The target is a transporter from Cytophagia.

Target sequence: MIPNTIISYSVQTLGWLGTVLFIISYVQLNRGVWTLRDTKFHVYNILGSVFLVIDTVYDFSYAAAAANFFWGIVAFYGLIKFRNHGKTKSEELTEK

Starting minibinder sequence: PSHLERMKAKRERVIYLIQAITFKMMYIENNPGTDMAATYAAEIVEDLEDLAETFGELLDLMA

In silico complex, binder last:
Amino acid sequence: MIPNTIISYSVQTLGWLGTVLFIISYVQLNRGVWTLRDTKFHVYNILGSVFLVIDTVYDFSYAAAAANFFWGIVAFYGLIKFRNHGKTKSEELTEK
Amino acid sequence: PSHLERMKAKRERVIYLIQAITFKMMYIENNPGTDMAATYAAEIVEDLEDLAETFGELLDLMA
């Protein structure tokens, strides 16, 4: 069951790119450059989740794949909620 | 386990910690002043320490 070398490298590259996307989103959030309501934050988390699902499924790491899939759903929900305004009341400005 | 497998295991732990911290931050933002928000704030501190350690271990494996 040795996979095609090109496919294996491509999948591994996607997994590590997804990791970088997660790290970037987290760093920008902690610096205050992005907020939990920013579209870019959620897009990076969605893309990172997709890439890591691909990599972890390829490796038969189904627990990790499920965790990333669930997180992708959470990030997608956050993206939709901003477009649908449904969180103005509680999300806001609890900066104190 | 192979070197790559060890790196991927640490990578997945790093990702888990980032996701856990982010989730807890989202909870605190949406549910301020609750007992659970205070609990999550304390857990975030511990998760940050774990993240720093695990990320350092990952970088060591990549070197």
């Amino acid at each position: 069951m040795i996979p095609n070398t090109i496919i294996s490298y491509s999948v591994q590259t996607l997994g590590w790119l997804g990791t970088v996307l997660f790290i970037i989103s987290y760093v920008q959030l902690n610096r205050g450059v992005w907020t939990l309501r920013d579209t870019k934050f959620h897009v990076y988390n969605i893309l990172g989740s997709v890439f890591l699902v691909i990599d972890t499924v390829y490796d038969f790491s189904y627990a990790a794949a499920a965790a990333n899939f669930f997180w992708g759903i959470v990030a997608f929900y956050g993206l939709i909620k901003f477009r649908n305004h449904g969180k103005t009341k509680s999300e806001e400005l609890t900066e104190k | 386990p192979s070197h790559l497998e060890r790196m991927k295991a640490k990578r997945e732990r790093v990702i888990y910690l980032i996701q856990a911290i982010t989730f807890k931050m989202m909870y605190i933002e949406n549910n301020p002043g609750t007992d659970m928000a205070a609990t999550y704030a304390a857990e975030i501190v511990e998760d940050l320490e774990d993240l720093a350690e695990t990320f350092g271990e990952l970088l060591d494996l990549m070197a």

Every structure and every effect on binding described here comes from a computer prediction of the interface, not from measurement.

The first step makes two replacements in the binder, Lys8 to Leu and Gln19 to Leu. Lys8 forms salt bridges with target Asp55 and Asp59, while Gln19 hydrogen-bonds to target Asn68 and rests against target Trp71. Predicted affinity is far lower, and the variant cannot be placed reliably on the target. Leucine can make neither polar interaction, so either loss could be responsible. The starting design remains the parent sequence, which changes only when a variant improves on it.

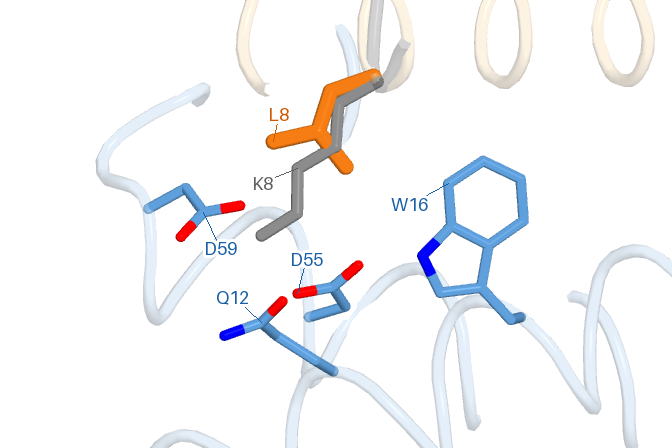
Lys8 to Leu, overlaid on the parent's pose, with the old side chain gray, the new one orange, and target Gln12, Trp16, Asp55 and Asp59 blue. The close-ups each come from a single predicted structure, whose polar contacts are dashed; the description keeps to bonds found in a majority of the models.

Next come Gln19 to Trp and Thr22 to Val. Both original residues touch target Trp71, and Thr22 also meets target Phe41. The pair is predicted to weaken binding greatly. No dependable binding geometry emerges, though a bulky indole may be unable to reproduce the glutamine's hydrogen bond.

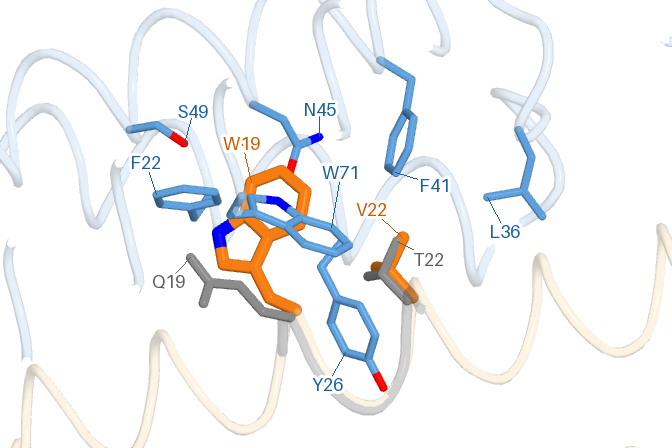
Gln19 to Trp and Thr22 to Val, overlaid on the parent's pose near target Phe22, Phe41 and Trp71.

Ile21 to Tyr is paired with Glu29 to Ile. Ile21 lies against target Tyr26, and Glu29 touches target Leu36 while forming a salt bridge with target Arg37. Predicted affinity is about the same. Tyr21 adds a hydrogen bond to target Asn30, Ile29 gives up the salt bridge, and nearby packing shifts, so gains and losses may cancel.

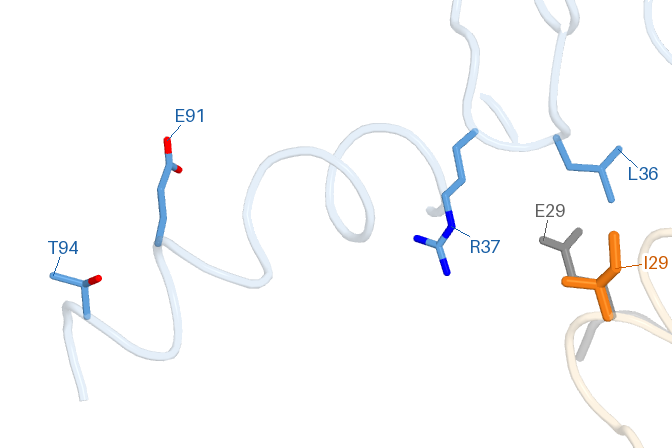
Glu29 to Ile, beside target Leu36 and Arg37.

Binder Asn30 to Glu alters a residue with no consistent target contact. This leaves predicted binding essentially unchanged. The glutamate forms a salt bridge with target Lys81 and touches target Phe82, but an ion pair at the edge of an interface may barely repay the cost of displacing water.

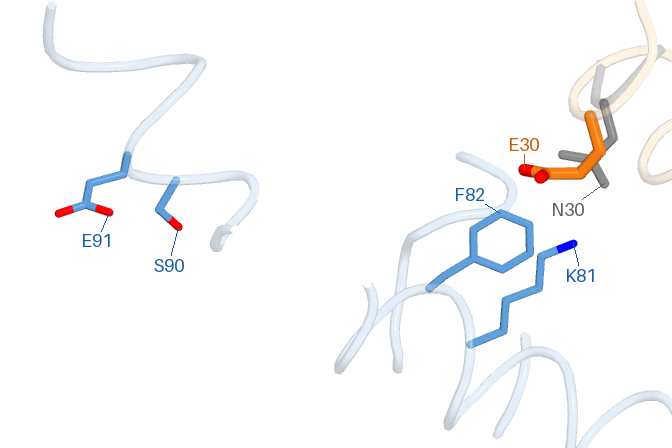
Binder Asn30 to Glu, near target Lys81 and Phe82.

The following step combines Thr22 to Arg, at the contact with target Phe41 and Trp71, and Glu29 to Asp, at the salt bridge to target Arg37. Predicted affinity is lower, and the binder's placement becomes uncertain. A long, charged arginine plausibly fits poorly among aromatic rings, although its effect is not isolated.

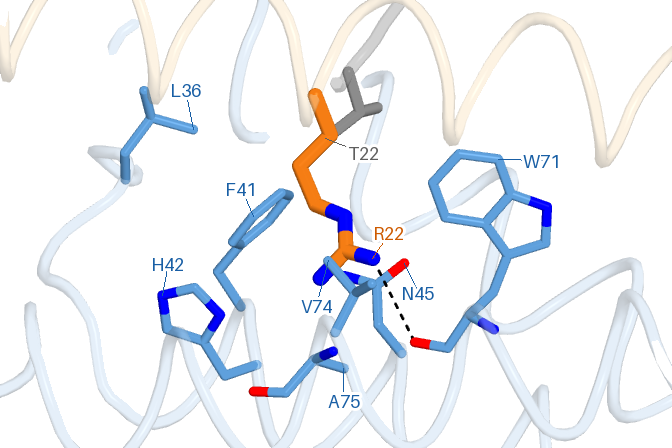
Thr22 to Arg, among target Phe41, His42, Asn45 and Trp71.

Glu29 to Lys and Asn30 to Thr change the binder's partner for target Arg37 and its largely unengaged neighbour. Together they are predicted to weaken binding. The modelled complex is too uncertain to read, but lysine would put a positive charge near the target arginine, which may cost more than simply removing the salt bridge.

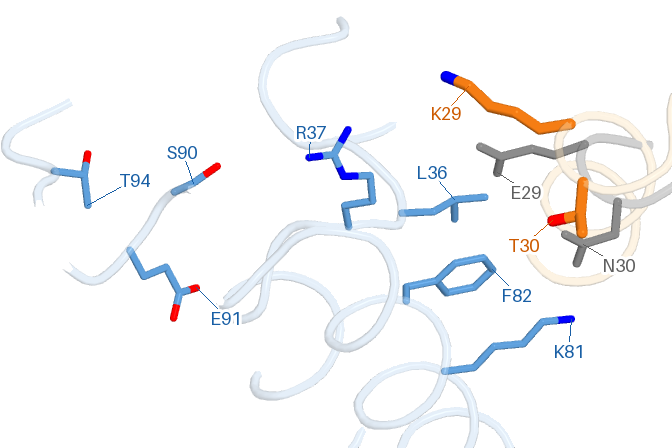
Glu29 to Lys and Asn30 to Thr, with target Leu36, Arg37 and Lys81.

Arg11 to Trp is tried alone. The arginine lies along target Trp16, Thr19 and Leu52 and pairs its charge with target Asp55. Predicted affinity drops sharply, with no trustworthy arrangement of the two chains. Tryptophan offers ample nonpolar surface, but probably cannot stand in for a flexible chain ending in a positive charge.

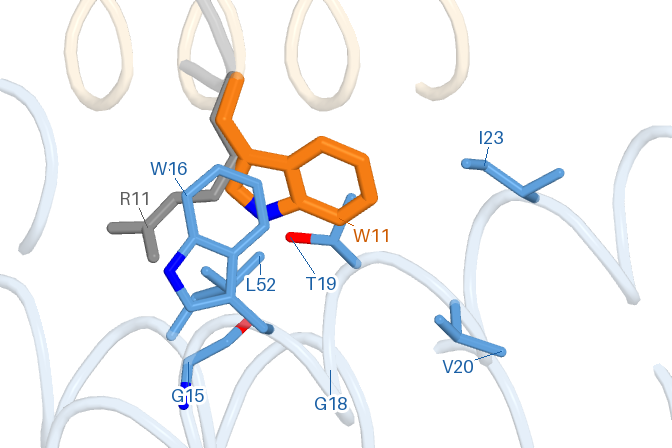
Arg11 to Trp, overlaid on the parent's pose near target Trp16, Thr19 and Leu52.

Gln19 to Tyr revisits the contact with target Asn68 and Trp71, alongside Leu48 to Thr on the binder's second helix, where the leucine only grazes target Tyr26. Predicted binding holds level. Tyr19 keeps the hydrogen bond to Asn68 and contacts target Phe22 and Trp71, while Thr48 hydrogen-bonds to Tyr26. Position 19 thus seems able to accept a ring if the polar contact survives.

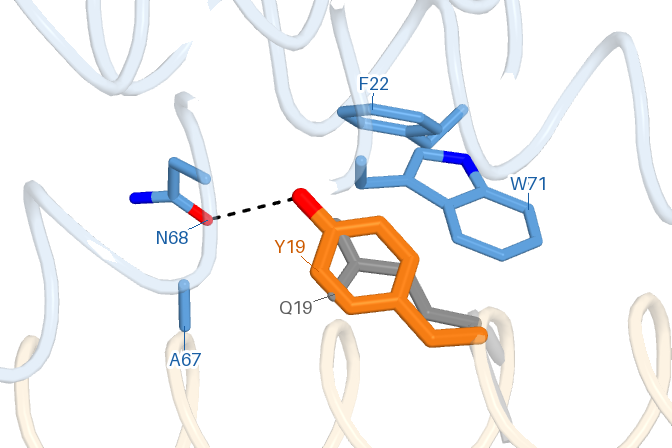
Gln19 to Tyr, with target Phe22, Ala67, Asn68 and Trp71.

The same two positions, facing target Asn68 and Tyr26 respectively, now receive Gln19 to Leu and Leu48 to Phe. This is predicted to weaken binding severely, and no reliable contacts can be assigned. Both variants carrying Leu19 fare badly, which points to the missing hydrogen bond, though each includes a second replacement.

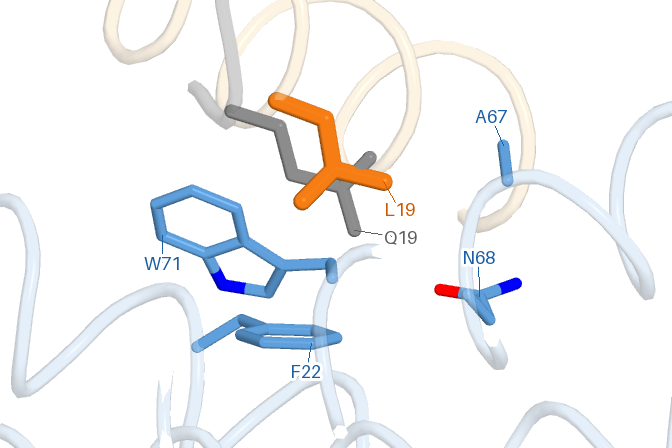
Gln19 to Leu, with target Phe22, Asn68 and Trp71.

Met7 to Phe changes a binder residue that leans on target Trp16. Predicted affinity falls, and the binding geometry is unresolved. Two aromatic rings need a suitable spacing and angle to pack well, and rigid phenylalanine may not fit where methionine does.

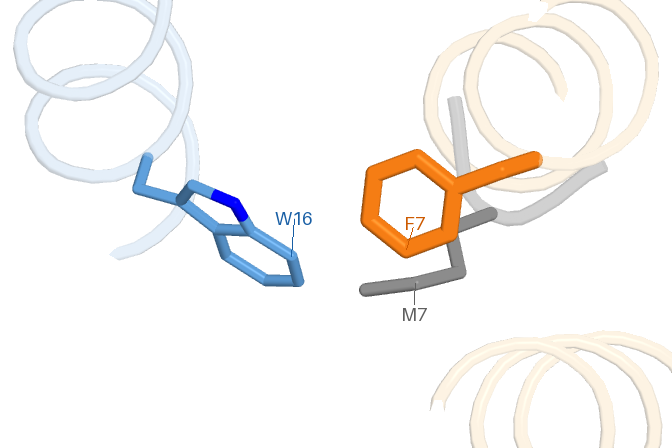
Met7 to Phe, beside target Trp16.

Arg11 to Thr puts a short, neutral side chain where arginine reaches target Trp16, Thr19, Leu52 and Asp55. Binding is predicted to be much weaker, with no convincing placement of the binder. Since a small residue and a large one both do poorly here, arginine's combination of reach and charge probably matters.

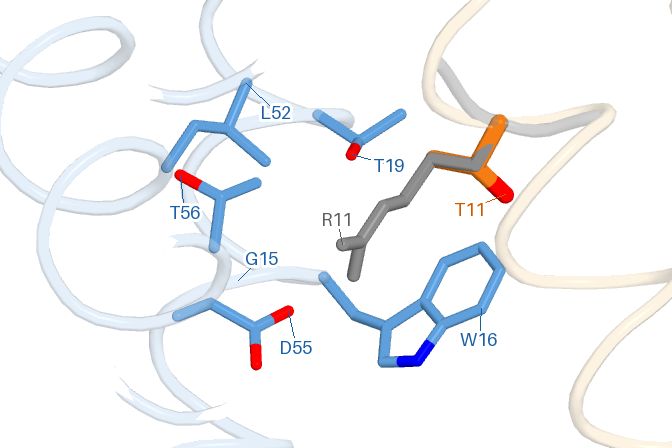
Arg11 to Thr, overlaid on the parent's pose near target Trp16, Thr19, Leu52 and Asp55.

Leu48 to Arg replaces the leucine that just brushes target Tyr26. It is predicted to strengthen binding, and the variant becomes the parent sequence. Arg48 hydrogen-bonds to target Tyr26 and Asn30. Binder Ile18 also gains contact with target Phe22, while Lys8 and Arg11 lose some packing. The likely advantage is a polar side chain long enough to engage both partners, whereas threonine reaches only Tyr26.

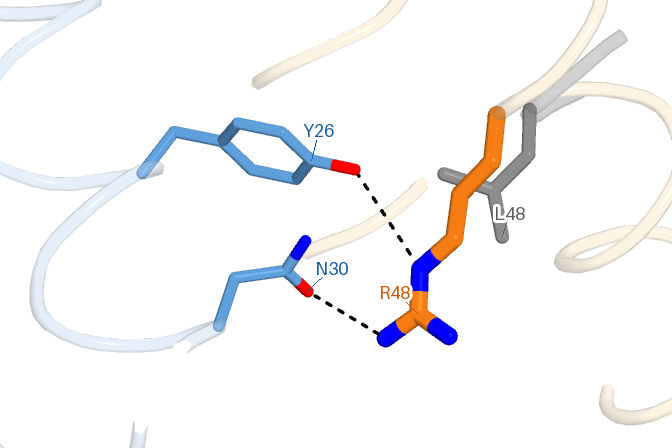
Leu48 to Arg, with target Tyr26 and Asn30.

On this parent sequence, Ile21 to Leu and Met25 to Val reshape the contacts with target Tyr26 and Leu29, respectively. Predicted affinity is lower. Leu21 still meets Tyr26, but Val25 touches target Leu36 instead of Leu29. Valine may be too short, or less favourable in a helix. The lost contact is an incomplete explanation, since it also disappears in the Tyr21 and Ile29 variant without a net penalty.

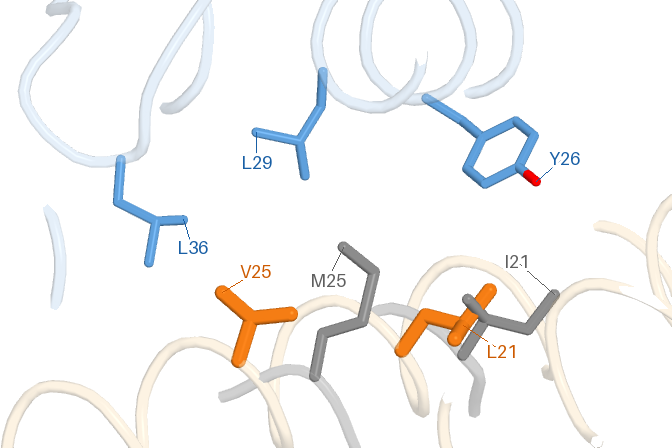
Ile21 to Leu and Met25 to Val, with target Tyr26, Leu29 and Leu36.

Ile15 to Val and Glu29 to Asp each shorten a side chain by one carbon. Ile15 sits against target Thr19, Phe22 and Leu52, and Glu29 against target Leu36 and Arg37. Predicted affinity is higher, so both enter the parent sequence. The new residues keep the same partners, salt bridge included, and binder Met26 gains contact with target Trp71. The helix may settle more snugly, but neither replacement can be credited alone.

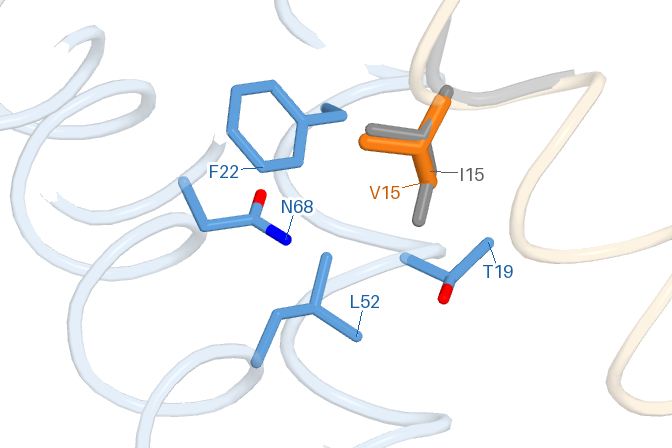
Ile15 to Val, with target Thr19, Phe22 and Leu52.

Lys8 to Asn is then combined with Gln19 to Trp. Here Lys8 touches target Gln12 and bridges to target Asp55 and Asp59, while Gln19 engages target Asn68 and Trp71. A large loss of affinity is predicted. Asn8 makes only a hydrogen bond to Gln12. Trp19 presses against target Phe22, Ala67, Asn68 and Trp71 but lacks the hydrogen bond. Broader packing apparently cannot make up for the missing polar interactions.

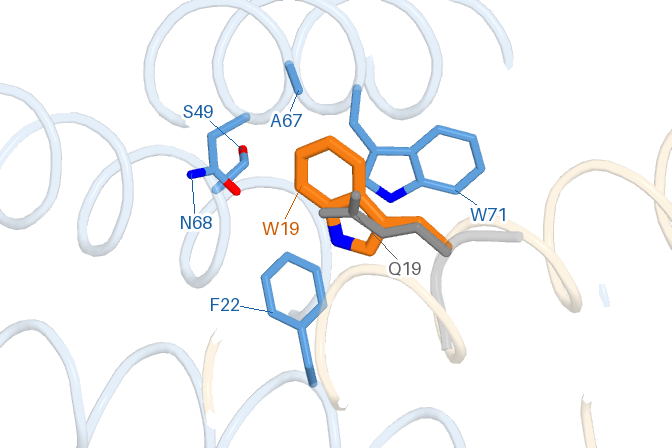
Gln19 to Trp, among target Phe22, Ala67, Asn68 and Trp71.

Thr22 to Ala trims the residue next to target Phe41 and Trp71, while Arg48 to Gln changes the partner of target Tyr26 and Asn30. Predicted affinity hardly moves, and the parent sequence stays. Ala22 retains only the Trp71 contact, and Gln48 hydrogen-bonds to the same residues as arginine. This suggests that hydrogen bonding matters more than charge at position 48.

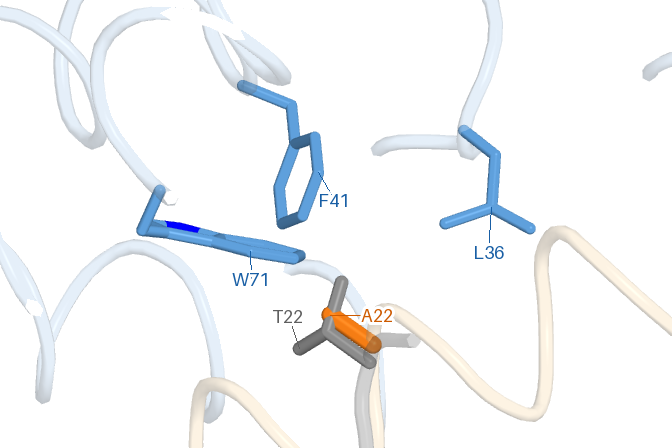
Thr22 to Ala, with target Leu36, Phe41 and Trp71.

Another step brings Met7 to Ile and Glu12 to Asn. Met7 contacts target Trp16, whereas Glu12 now only skims target Thr56, Ser61 and Ala64. The pair is predicted to strengthen binding and is carried forward. Ile7 keeps the Trp16 contact, binder Met62 joins it, and Asn12 settles against Ala64. Compact isoleucine may suit the tryptophan, or removing a negative charge near the target's aspartates may help. The step does not separate these possibilities.

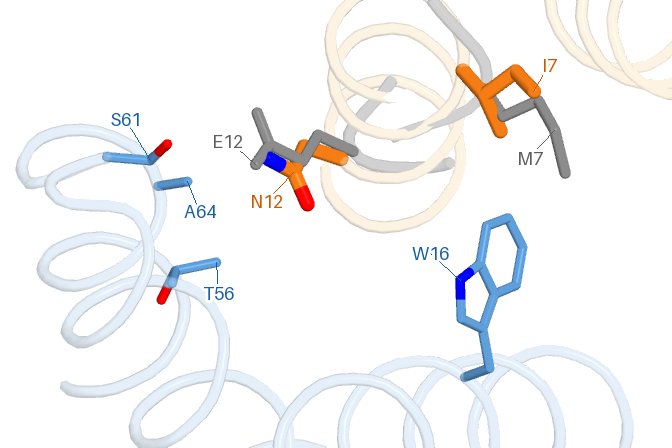
Met7 to Ile and Glu12 to Asn, with target Trp16, Thr56, Ser61 and Ala64.

Leu4 to Tyr and Arg11 to Tyr follow. Leu4 scarcely reaches target Gln12, while Arg11 lies on target Trp16 and Thr19 and pairs with target Asp55. Predicted binding is far weaker. Tyr4 rests on Gln12, and Tyr11 keeps the packing but trades the salt bridge for a hydrogen bond. Binder Lys8 and Asn12 also lose packing contacts. In line with the single replacements at position 11, the missing charge is a likely cause.

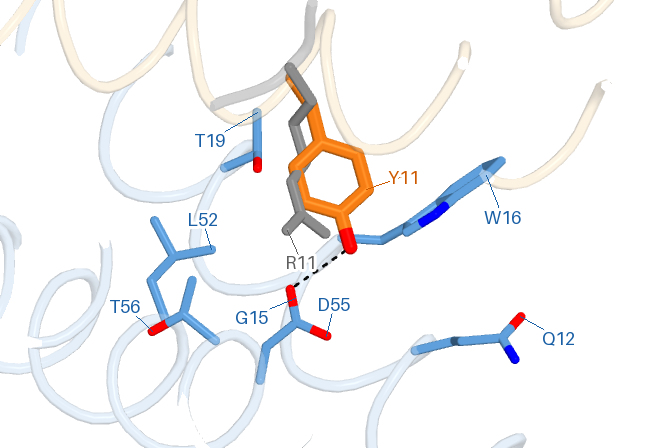
Arg11 to Tyr, with target Gly15, Trp16, Thr19 and Asp55.

Binder Asn30 to Glu is tried again, now in a parent sequence where the asparagine lightly touches target Lys81. There is no appreciable change in predicted affinity, and the replacement is not kept. The salt bridge to Lys81 forms again, and binder Met26 shifts from target Trp71 to Val74. As before, this peripheral ion pair seems to add little.

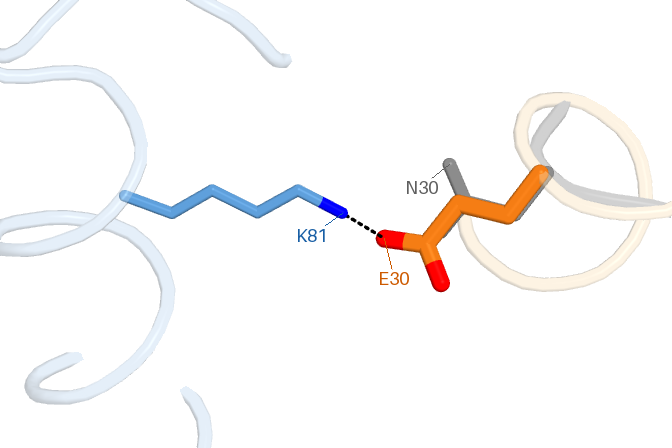
Binder Asn30 to Glu, beside target Lys81.

The best design overall carries Met7 to Ile, Glu12 to Asn, Ile15 to Val, Glu29 to Asp and Leu48 to Arg. Its predicted affinity is far higher than that of the start, and its interface is modelled with confidence.

Final sequence: PSHLERIKAKRNRVVYLIQAITFKMMYIDNNPGTDMAATYAAEIVEDREDLAETFGELLDLMA

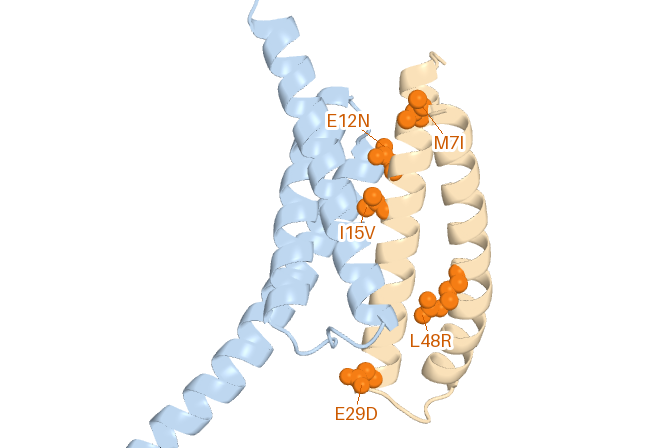
The whole final complex, with the target pale blue, the binder pale orange and the side chains that differ from the start as orange spheres.

The predictions favour a binder with three polar anchors on its first helix: Arg11 for target Asp55, Lys8 for target Asp55 and Asp59, and a side chain at position 19, glutamine or possibly tyrosine, that hydrogen-bonds to target Asn68. The evidence is firmest for Arg11, the only one of these replaced on its own. On the second helix, they favour a long polar residue at position 48 that reaches target Tyr26 and Asn30.

Around these anchors, the preferred packing comes mostly from nonpolar side chains. Binder Ile7, Leu58 and Met62 cover target Trp16, and Val15 meets target Thr19, Phe22 and Leu52. Binder Ile18, Ile21 and Leu51 surround target Tyr26, Met25 reaches target Leu29, and a small residue at position 22 joins Phe23 and Met26 against target Trp71. A neutral Asn12 and an Asp29 facing target Arg37 complete the favoured surface.

The predictions argue against replacing Arg11 or putting phenylalanine at position 7. Less directly, paired replacements warn against an uncharged residue at 8, leucine or tryptophan at 19, arginine at 22, lysine at 29, and Leu21 together with Val25. An extra salt bridge from binder position 30 brings no predicted benefit.